# Tuning a minibinder against a Weissella DUF806 family protein

The target, a DUF806 family protein from Weissella: MTPVEEIDNVVHSVFPDWQVYFYTIPEEVINNKNVTQVLITESNSDITTFGGNTFNEMAFGYRLQVFYGLDEENLIGKEITLYKALEAKEWHITDSQPRYLDISQTDGQQMIKNIEINKTLTLDELDQ

The starting design, a 64-residue minibinder: GRFKISKEELVERYREVYGTDSRVEVVEIEVENMSRDVYFVKARFYDEDNDKTIDAAARVFLEN

Folding the sequences together gives this model.
Amino acid sequence: MTPVEEIDNVVHSVFPDWQVYFYTIPEEVINNKNVTQVLITESNSDITTFGGNTFNEMAFGYRLQVFYGLDEENLIGKEITLYKALEAKEWHITDSQPRYLDISQTDGQQMIKNIEINKTLTLDELDQ
Amino acid sequence: GRFKISKEELVERYREVYGTDSRVEVVEIEVENMSRDVYFVKARFYDEDNDKTIDAAARVFLEN
């Protein structure tokens, strides 16, 4: 299982109706403000692990951008739920930024939350 | 491509969304792709009249 597939599984384990995308959000759904969307991108290219890849381990860093659906409620509670689920799979939250608004339109501003997460995996774990 | 969003346009959208006529300027901009033809523009706004900083973002579509 790839690291990105594991993150996708974690998100859907707690929020099965959230949409999860890797690297880009398709243009045909990018403005769907009625569902929560999560965009996963690489953080600092930690996948390369050139200086620390001894002993069959690799560090993986990702940025998660959560674009909350307009009718999503209890954002703090949902963030706690997500973060605990990630930590239970040994994904450590290494950065958490204040929420901010998408002001693209004067009506219907989505709230956005960015976090960074990191996990170190052995090569044996990656082979599974 | 016709990627166009000026600092003035960002300020106007900020004013419309937050319902303010304060003197506001964009002090930082961070741009990244969300898709091939869509940019995510995160801007840091400084509200001079209230001496505060607020981050907000806009999605900017390129025309082909």
């Amino acid at each position: 299982m790839t690291p990105v597939e594991e993150i996708d599984n974690v998100v859907h384990s707690v929020f099965p109706d959230w949409q999860v995308y890797f690297y880009t959000i398709p243009e045909e759904v990018i403005n769907n403000k009625n569902v929560t969307q999560v965009l996963i991108t690489e953080s600092n290219s930690d996948i390369t692990t050139f200086g620390g890849n001894t002993f069959n381990e690799m560090a993986f860093g990702y940025r998660l951008q959560v674009f909350y659906g307009l009718d999503e409620e209890n954002l703090i509670g949902k963030e706690i739920t997500l973060y605990k689920a990630l930590e239970a799979k040994e994904w450590h939250i290494t950065d958490s930024q204040p929420r901010y608004l998408d002001i693209s339109q004067t009506d219907g501003q989505q709230m956005i939350k960015n976090i960074e997460i990191n996990k170190t995996l052995t090569l044996d774990e990656l082979d599974q | 491509g016709r990627f166009k969003i000026s600092k003035e346009e960002l300020v106007e959208r900020y004013r419309e969304v937050y319902g303010t006529d304060s003197r506001v300027e964009v002090v930082e901009i961070e741009v990244e792709n969300m898709s091939r033809d869509v940019y995510f523009v995160k801007a840091r706004f400084y509200d001079e009249d209230n001496d505060k900083t607020i981050d907000a973002a806009a999605r900017v579509f390129l025309e082909n």

The site on the target combined strands and loops. The strands offered hydrophobic Leu39, Phe67 and Ile112, along with polar Arg63 and Gln65. One loop region ran from Thr24 to Asn31 and another from Tyr100 to Gln110. The binder faced this surface with its first helix and three strands.

All structures and binding changes here were computed, and none was measured. A script chose the substitutions, and each variant was built on the running best and compared with it.

## N33R

Asn33, on the binder's first strand, had no consistent contact with the target. The N33R form of the binder was predicted to grip the target about as tightly as the starting design. Arginine found no lasting partner either, which probably explains why the added charge mattered so little. The starting design remained the running best.

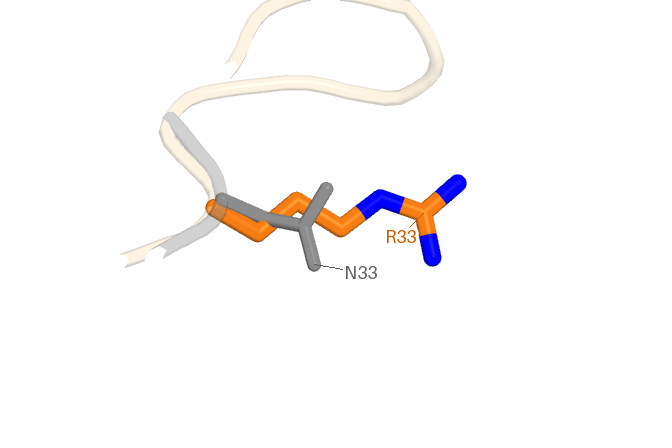
N33R, with the old side chain in gray and the new one in orange; target residues, blue in these close-ups, are too distant to appear here. Here and below, any dashes link polar atoms that lie close in one sampled model; the discussion ignores those that don't recur across predictions.

## R13Q

Arg13, on the binder's helix, lay against target Ile103 and hydrogen-bonded to the backbone of target Ser104. I'd call R13Q a predicted winner for binding the target. Glutamine kept those interactions and added a hydrogen bond to the Ile103 backbone. Its shorter, neutral side chain can both donate and accept hydrogen bonds, which may suit an exposed loop backbone better. R13Q was carried forward.

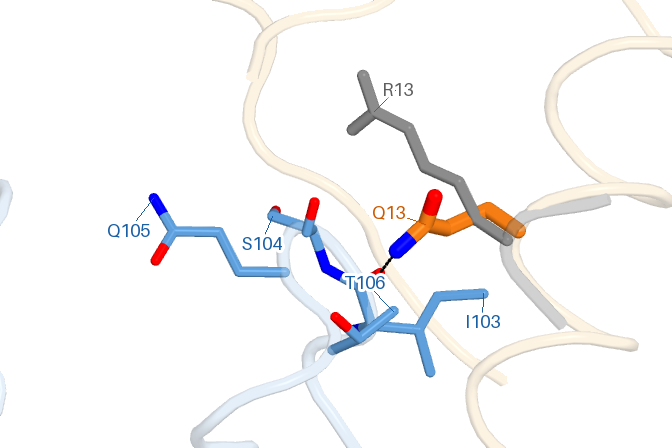
R13Q beside target Ile103, Ser104, Gln105 and Thr106.

## E16Q

One helical turn along, binder Glu16 rested on target Thr106. E16Q was essentially binding-neutral in the prediction. The similarly shaped glutamine rested on Thr106 too, suggesting that this contact did not depend on charge. Glu16 stayed.

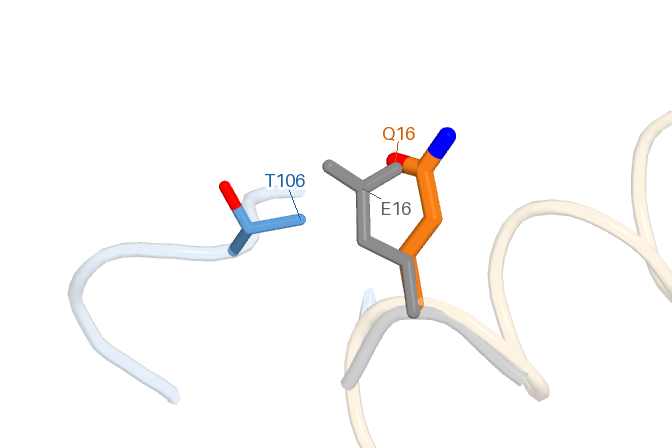
E16Q next to target Thr106.

## A56E + F61H

On the binder's third strand, Ala56 touched target Ile103, while Phe61 lay against target Ile30 and Asn31. The A56E + F61H variant showed greatly reduced predicted binding to the target and was dropped.

No reliable bound arrangement emerged, so the new contacts were unknown. A charge beside Ile103 could be costly, as could a more polar ring beside Ile30, but the effects could not be separated.

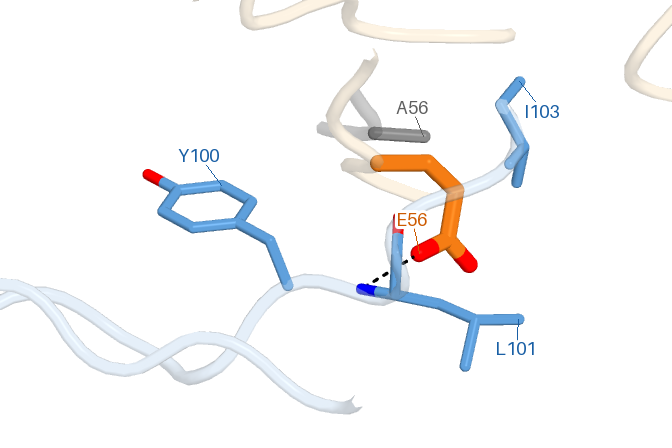
A56E, from A56E + F61H, with target Tyr100, Leu101 and Ile103.

## Q13I

Binder Gln13 touched target Ile103 and hydrogen-bonded to the backbone there and at Ser104. So, the Q13I variant versus the running best: the variant was predicted to bind far more weakly.

Isoleucine still touched Ile103, but its side chain cannot form hydrogen bonds. Both arginine and glutamine had bonded to the loop backbone, so that polar link seemed to be what counted here. Gln13 was retained.

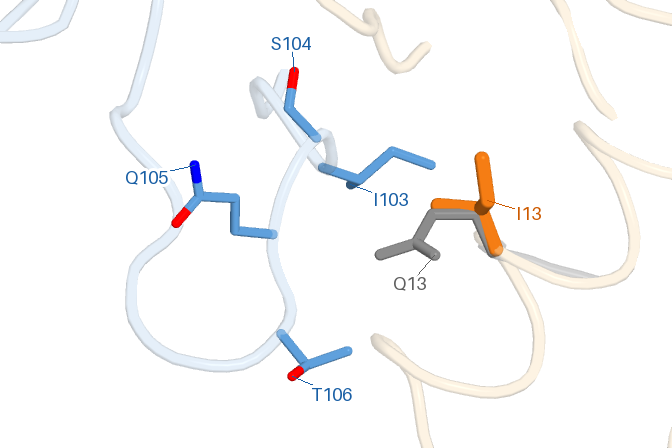
Q13I alongside the target loop from Ile103 to Thr106.

## N64D

Asn64, the binder's last residue, made no persistent contact with the target. Here is the call for N64D: predicted binding was flat. Aspartate was equally unengaged, as might be expected of a tail outside the interface, and it was not kept.

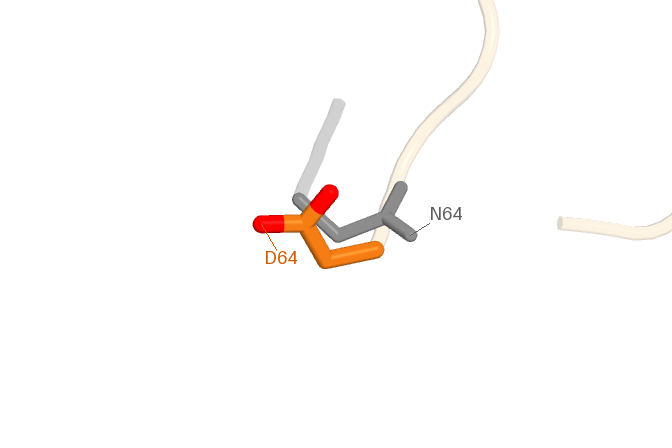
N64D, with no target residue near enough to be shown.

## D55G

Asp55, on the binder's third strand, only grazed target Tyr100 and Leu101. The D55G form of the binder was predicted to grip the target much less tightly.

Glycine grazed the same residues, but other contacts shifted. Binder Met34 lost its backbone hydrogen bond to target Ile25, binder Phe40 left target Tyr100, and binder Lys42 came near the like-charged target Arg63. Glycine makes strands more flexible, so it may have unsettled the sheet that positioned these residues. Asp55 stayed.

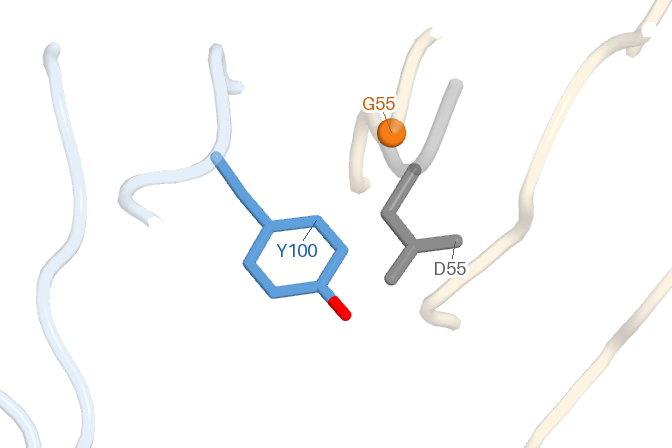
D55G near target Tyr100.

## V17K + A58Q

Val17, on the binder's helix, nestled against target Ile103, Thr106 and Gln109. Ala58, on its third strand, just brushed target Asp102 and Ser104. I'd call V17K + A58Q a heavy loser for predicted binding.

The variant could not be placed on the target with confidence and was discarded. Both substitutions put long polar side chains where small nonpolar ones had been, and either might have disturbed the fit around the target loop.

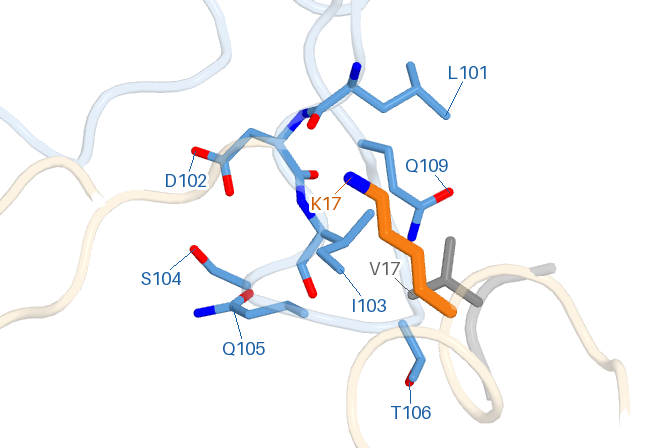
V17K, with the variant overlaid on the earlier design's pose, beside target Leu101 through Thr106 and Gln109.

## F40T

From the binder's second strand, Phe40 pressed against target Phe67, Tyr100 and Ile112. F40T was a large loss for computed binding. Threonine managed only a glancing contact with Phe67. It was probably too short and too polar to cover this hydrophobic patch, and the running best kept Phe40.

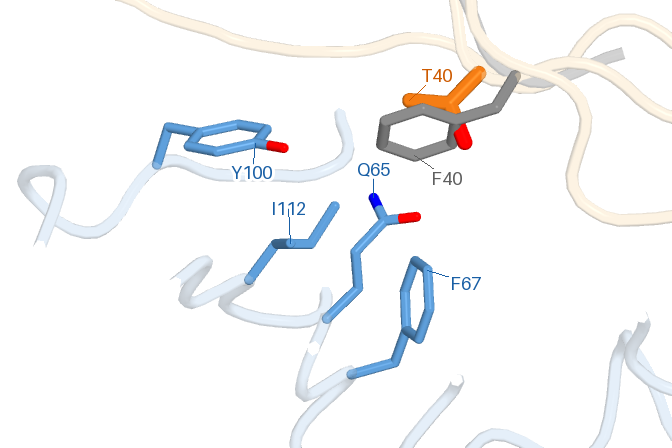
F40T facing target Gln65, Phe67, Tyr100 and Ile112.

## A58G

This substitution removed the methyl group of binder Ala58, a residue that lightly touched target Asp102 and Ser104. The A58G variant showed sharply reduced binding in the prediction and was set aside.

It gave no trustworthy bound structure, and alanine's faint contacts did not explain so large a drop. Glycine may have loosened the strand between binder Ala57 and Arg59, whose backbones both hydrogen-bonded to the target.

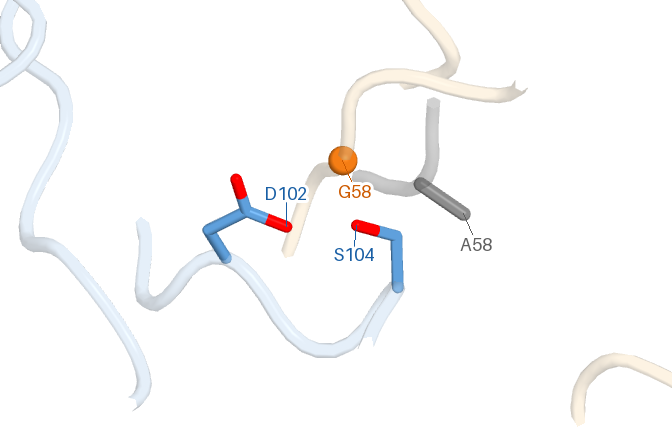
A58G with target Asp102 and Ser104.

## Y14F + A57Q

Tyr14, on the binder's helix, made marginal contact with target Ile103. Binder Ala57 sat against target Tyr100 and paired its backbone with those of target Leu101 and Ile103. So, Y14F + A57Q versus the running best: the variant was expected to bind far more weakly.

Its position on the target was uncertain, and neither substitution was kept. Glutamine may have crowded the backbone pairing, though the missing tyrosine hydroxyl could also have mattered.

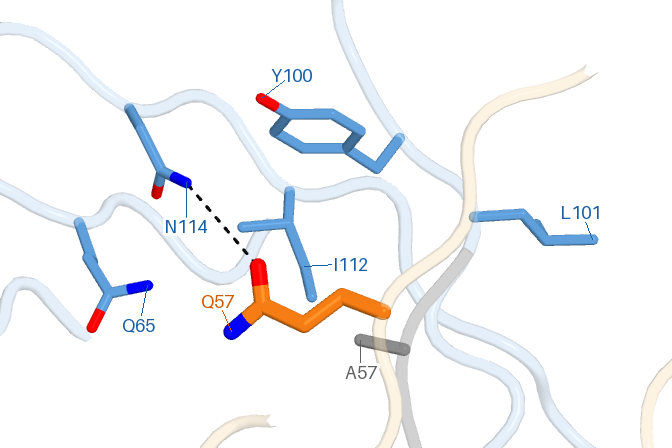
A57Q, from Y14F + A57Q, among target Gln65, Tyr100, Leu101, Ile112 and Asn114.

## M34I + F40L

Met34, on the binder's first strand, shared a backbone hydrogen bond with target Ile25 and touched target Ile30 and Phe67. Binder Phe40 covered target Phe67, Tyr100 and Ile112. Here is the call for M34I + F40L: predicted binding was up.

Ile34 kept methionine's contacts and also reached target Leu39, while Leu40 held Phe67 and Ile112 but gave up Tyr100. Binder Ser35 gained a hydrogen bond to the target's Ile25 backbone and a contact with its Ile30, which binder Phe61 no longer touched. Binder Arg36 settled against target Glu27.

The branched hydrophobic pair may have seated this region more snugly, although neither substitution could be credited alone. Both were carried forward alongside R13Q.

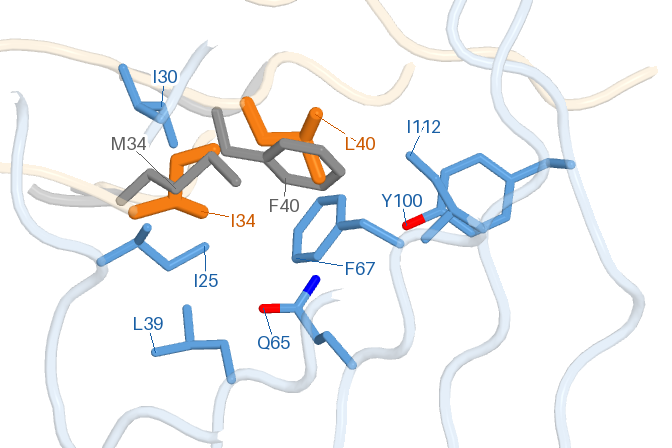
M34I + F40L with target residues including Ile25, Ile30, Leu39, Phe67, Tyr100 and Ile112.

## K42H

Lys42, on the binder's second strand, lay along target Tyr100. The K42H form of the binder gripped the target less tightly in the prediction. Histidine also touched Tyr100, so the contacts did not explain the decline. Lysine's flexible chain may simply have fitted the ring better, and it was retained.

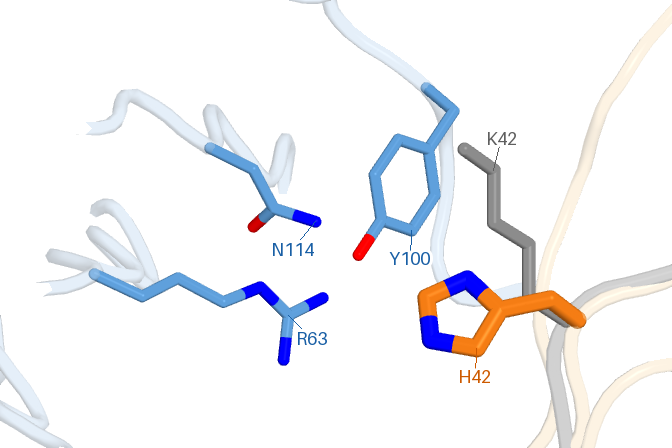
K42H near target Arg63, Tyr100 and Asn114.

## A57W

Binder Ala57 tucked its methyl group against target Tyr100, right where the backbones of the two proteins paired. I'd call A57W a major loser for predicted binding to the target.

No dependable complex emerged. Paired backbones must sit close together, and tryptophan probably needed more room than they allowed. That reading also fitted the earlier variant containing A57Q. Ala57 stayed.

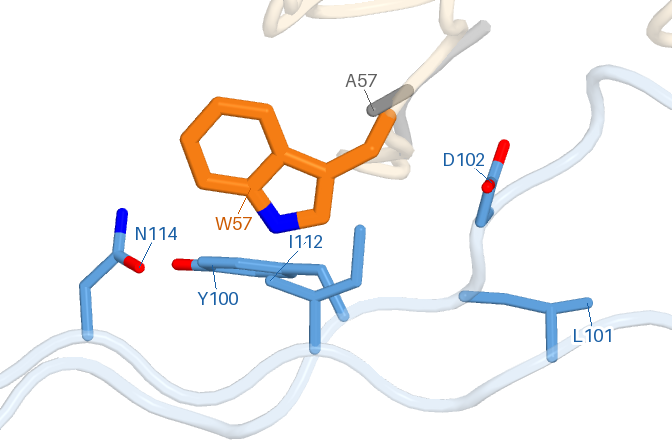
A57W among target Tyr100, Leu101, Asp102, Ile112 and Asn114.

## R36E

Arg36, in the loop between the binder's first two strands, leaned on target Glu27. R36E was computed to be roughly binding-neutral. Glutamate still touched Glu27 despite sharing its charge, perhaps because water and loop mobility softened the repulsion. The running best kept Arg36.

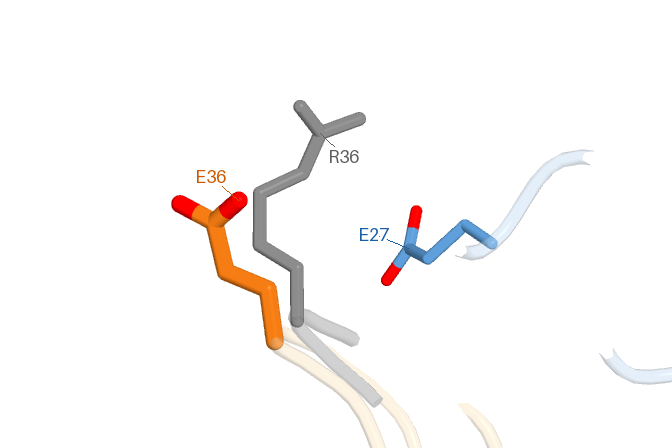
R36E beside target Glu27.

## Q13R + A57G

Binder Gln13 hydrogen-bonded to the target backbone at Ile103 and Ser104, while binder Ala57 touched target Tyr100 and paired with the same loop. The Q13R + A57G variant showed reduced predicted binding to the target and was not adopted.

The restored arginine touched Ile103 and Ser104 but hydrogen-bonded only to Ser104. Glycine kept the backbone pairing but lost Tyr100, and binder Val17 slipped off target Thr106. Either substitution could have contributed.

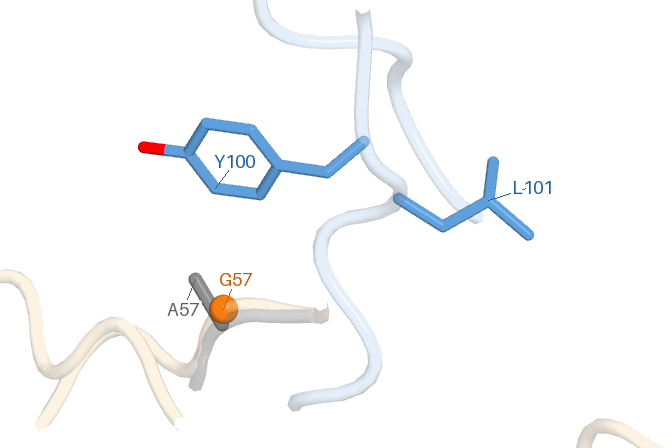
A57G, from Q13R + A57G, with target Tyr100 and Leu101.

## A57G

Here the only change was to remove the methyl group that binder Ala57 placed against target Tyr100. So, the A57G variant versus the running best: the variant was predicted to bind more weakly.

Glycine preserved the backbone bonds to target Leu101 and Ile103. The Tyr100 contact disappeared, however, as did the hydrogen bond from binder Gln13 to target Ser104. In this design, the methyl group seemed to help steady the binder against the loop, and Ala57 was kept.

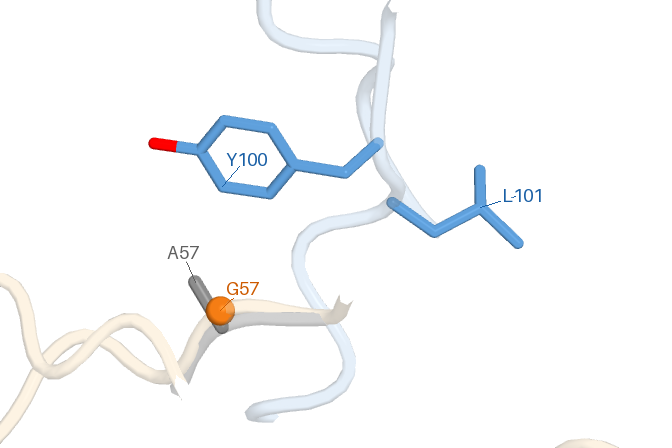
A57G alone, next to target Tyr100 and Leu101.

## A58I

Binder Ala58 had only a light touch on target Asp102 and Ser104. Here is the call for A58I: modelled binding was up.

Isoleucine reached target Ile103, and Tyr18 on the binder's helix switched from target Leu101 to Ile103 as well. The gain likely came from fuller hydrophobic packing around that residue. Isoleucine also favors strand conformations, which would fit the contrast with glycine at this position. A58I joined the running best.

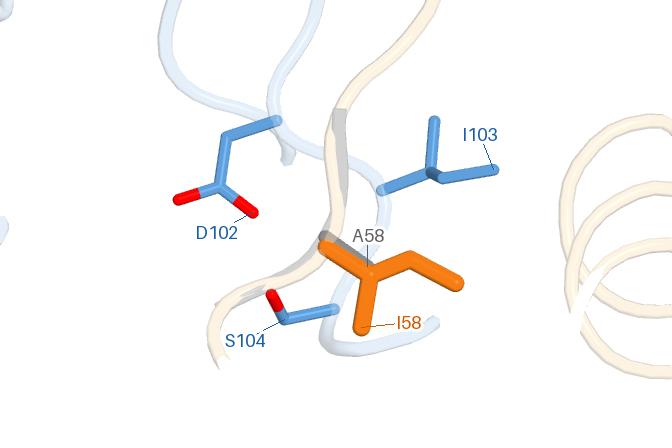
A58I with target Asp102, Ile103 and Ser104.

## N33R + A57G

Binder Asn33 still had no regular partner on the target, while binder Ala57 touched target Tyr100 and paired with target Leu101 and Ile103. The N33R + A57G form of the binder was predicted to grip the target about as tightly as the running best, which stayed in place.

Arg33 remained unengaged, and Gly57 kept the backbone bonds while losing Tyr100. Binder Phe45 also lost target Ile103, and binder Phe61 lost target Asn31, so the contacts did not explain the tie. Binder Ile58 may have made glycine easier to tolerate, but a contribution from Arg33 could not be excluded.

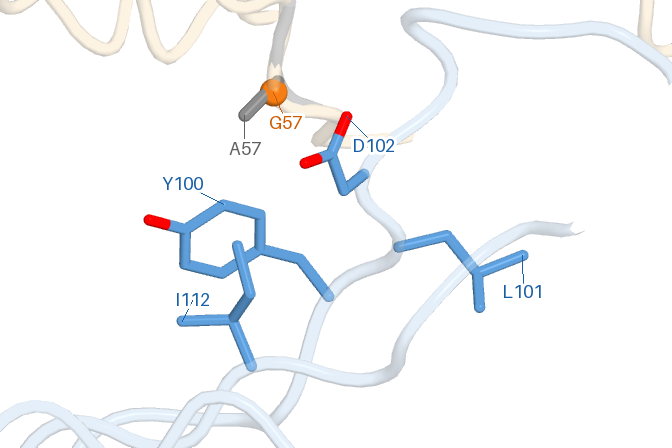
A57G, from N33R + A57G, near target Tyr100, Leu101, Asp102 and Ile112.

## The final design

The overall best carried R13Q + M34I + F40L + A58I. It was predicted to bind far better than the starting design, and its interface was modelled with confidence.

Its sequence: GRFKISKEELVEQYREVYGTDSRVEVVEIEVENISRDVYLVKARFYDEDNDKTIDAAIRVFLEN

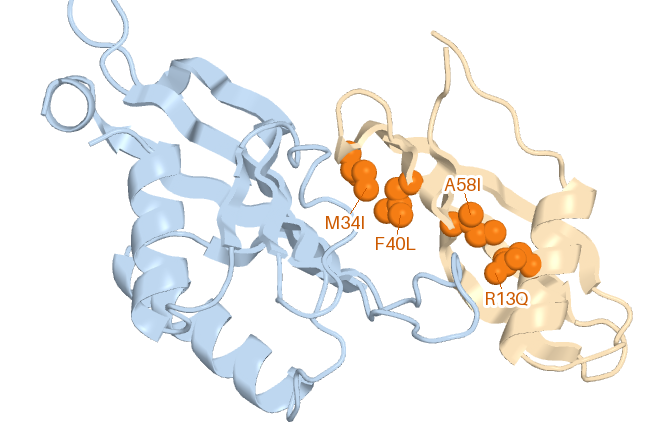
The final complex, with the target in pale blue, the binder in pale orange and the side chains that differ from the start as orange spheres.

## What this target wants from a binder

The predictions favored a binder that paired its backbone with target Leu101 and Ile103 and surrounded the Ile103 side chain with hydrophobic groups. Binder Val17, Tyr18, Phe45, Ala56 and Ile58 supplied those groups, with isoleucine the best residue tried at 58. Binder position 13 did best with glutamine, which could hydrogen-bond to the loop backbone. Position 57 called for a small residue: alanine was the safest, while glycine ranged from harmful to tolerated depending on the rest of the sequence.

Over the target's Leu39, Phe67 and Ile112, the predictions favored substantial hydrophobic side chains at binder positions 34 and 40, with isoleucine and leucine the best pair tried. Binder Lys42 was preferred to histidine against target Tyr100. Salt bridges from binder Glu32 to target Arg63 and from binder Arg59 to target Asp102 appeared in both the starting and final models, though their value was never tested. The substitutions tried at binder positions 16, 33, 36 and 64 made little difference on their own.

The predictions argued against bulk at binder position 57, a short polar residue at 40, and a side chain unable to hydrogen-bond at 13. Charged residues facing target Ile103 also looked risky, though they were tried at 17 and 56 only within double substitutions. Finally, they strongly disfavored glycine at binder positions 55 and 58, which suggests that strand residues with little target contact can still hold the interface in shape.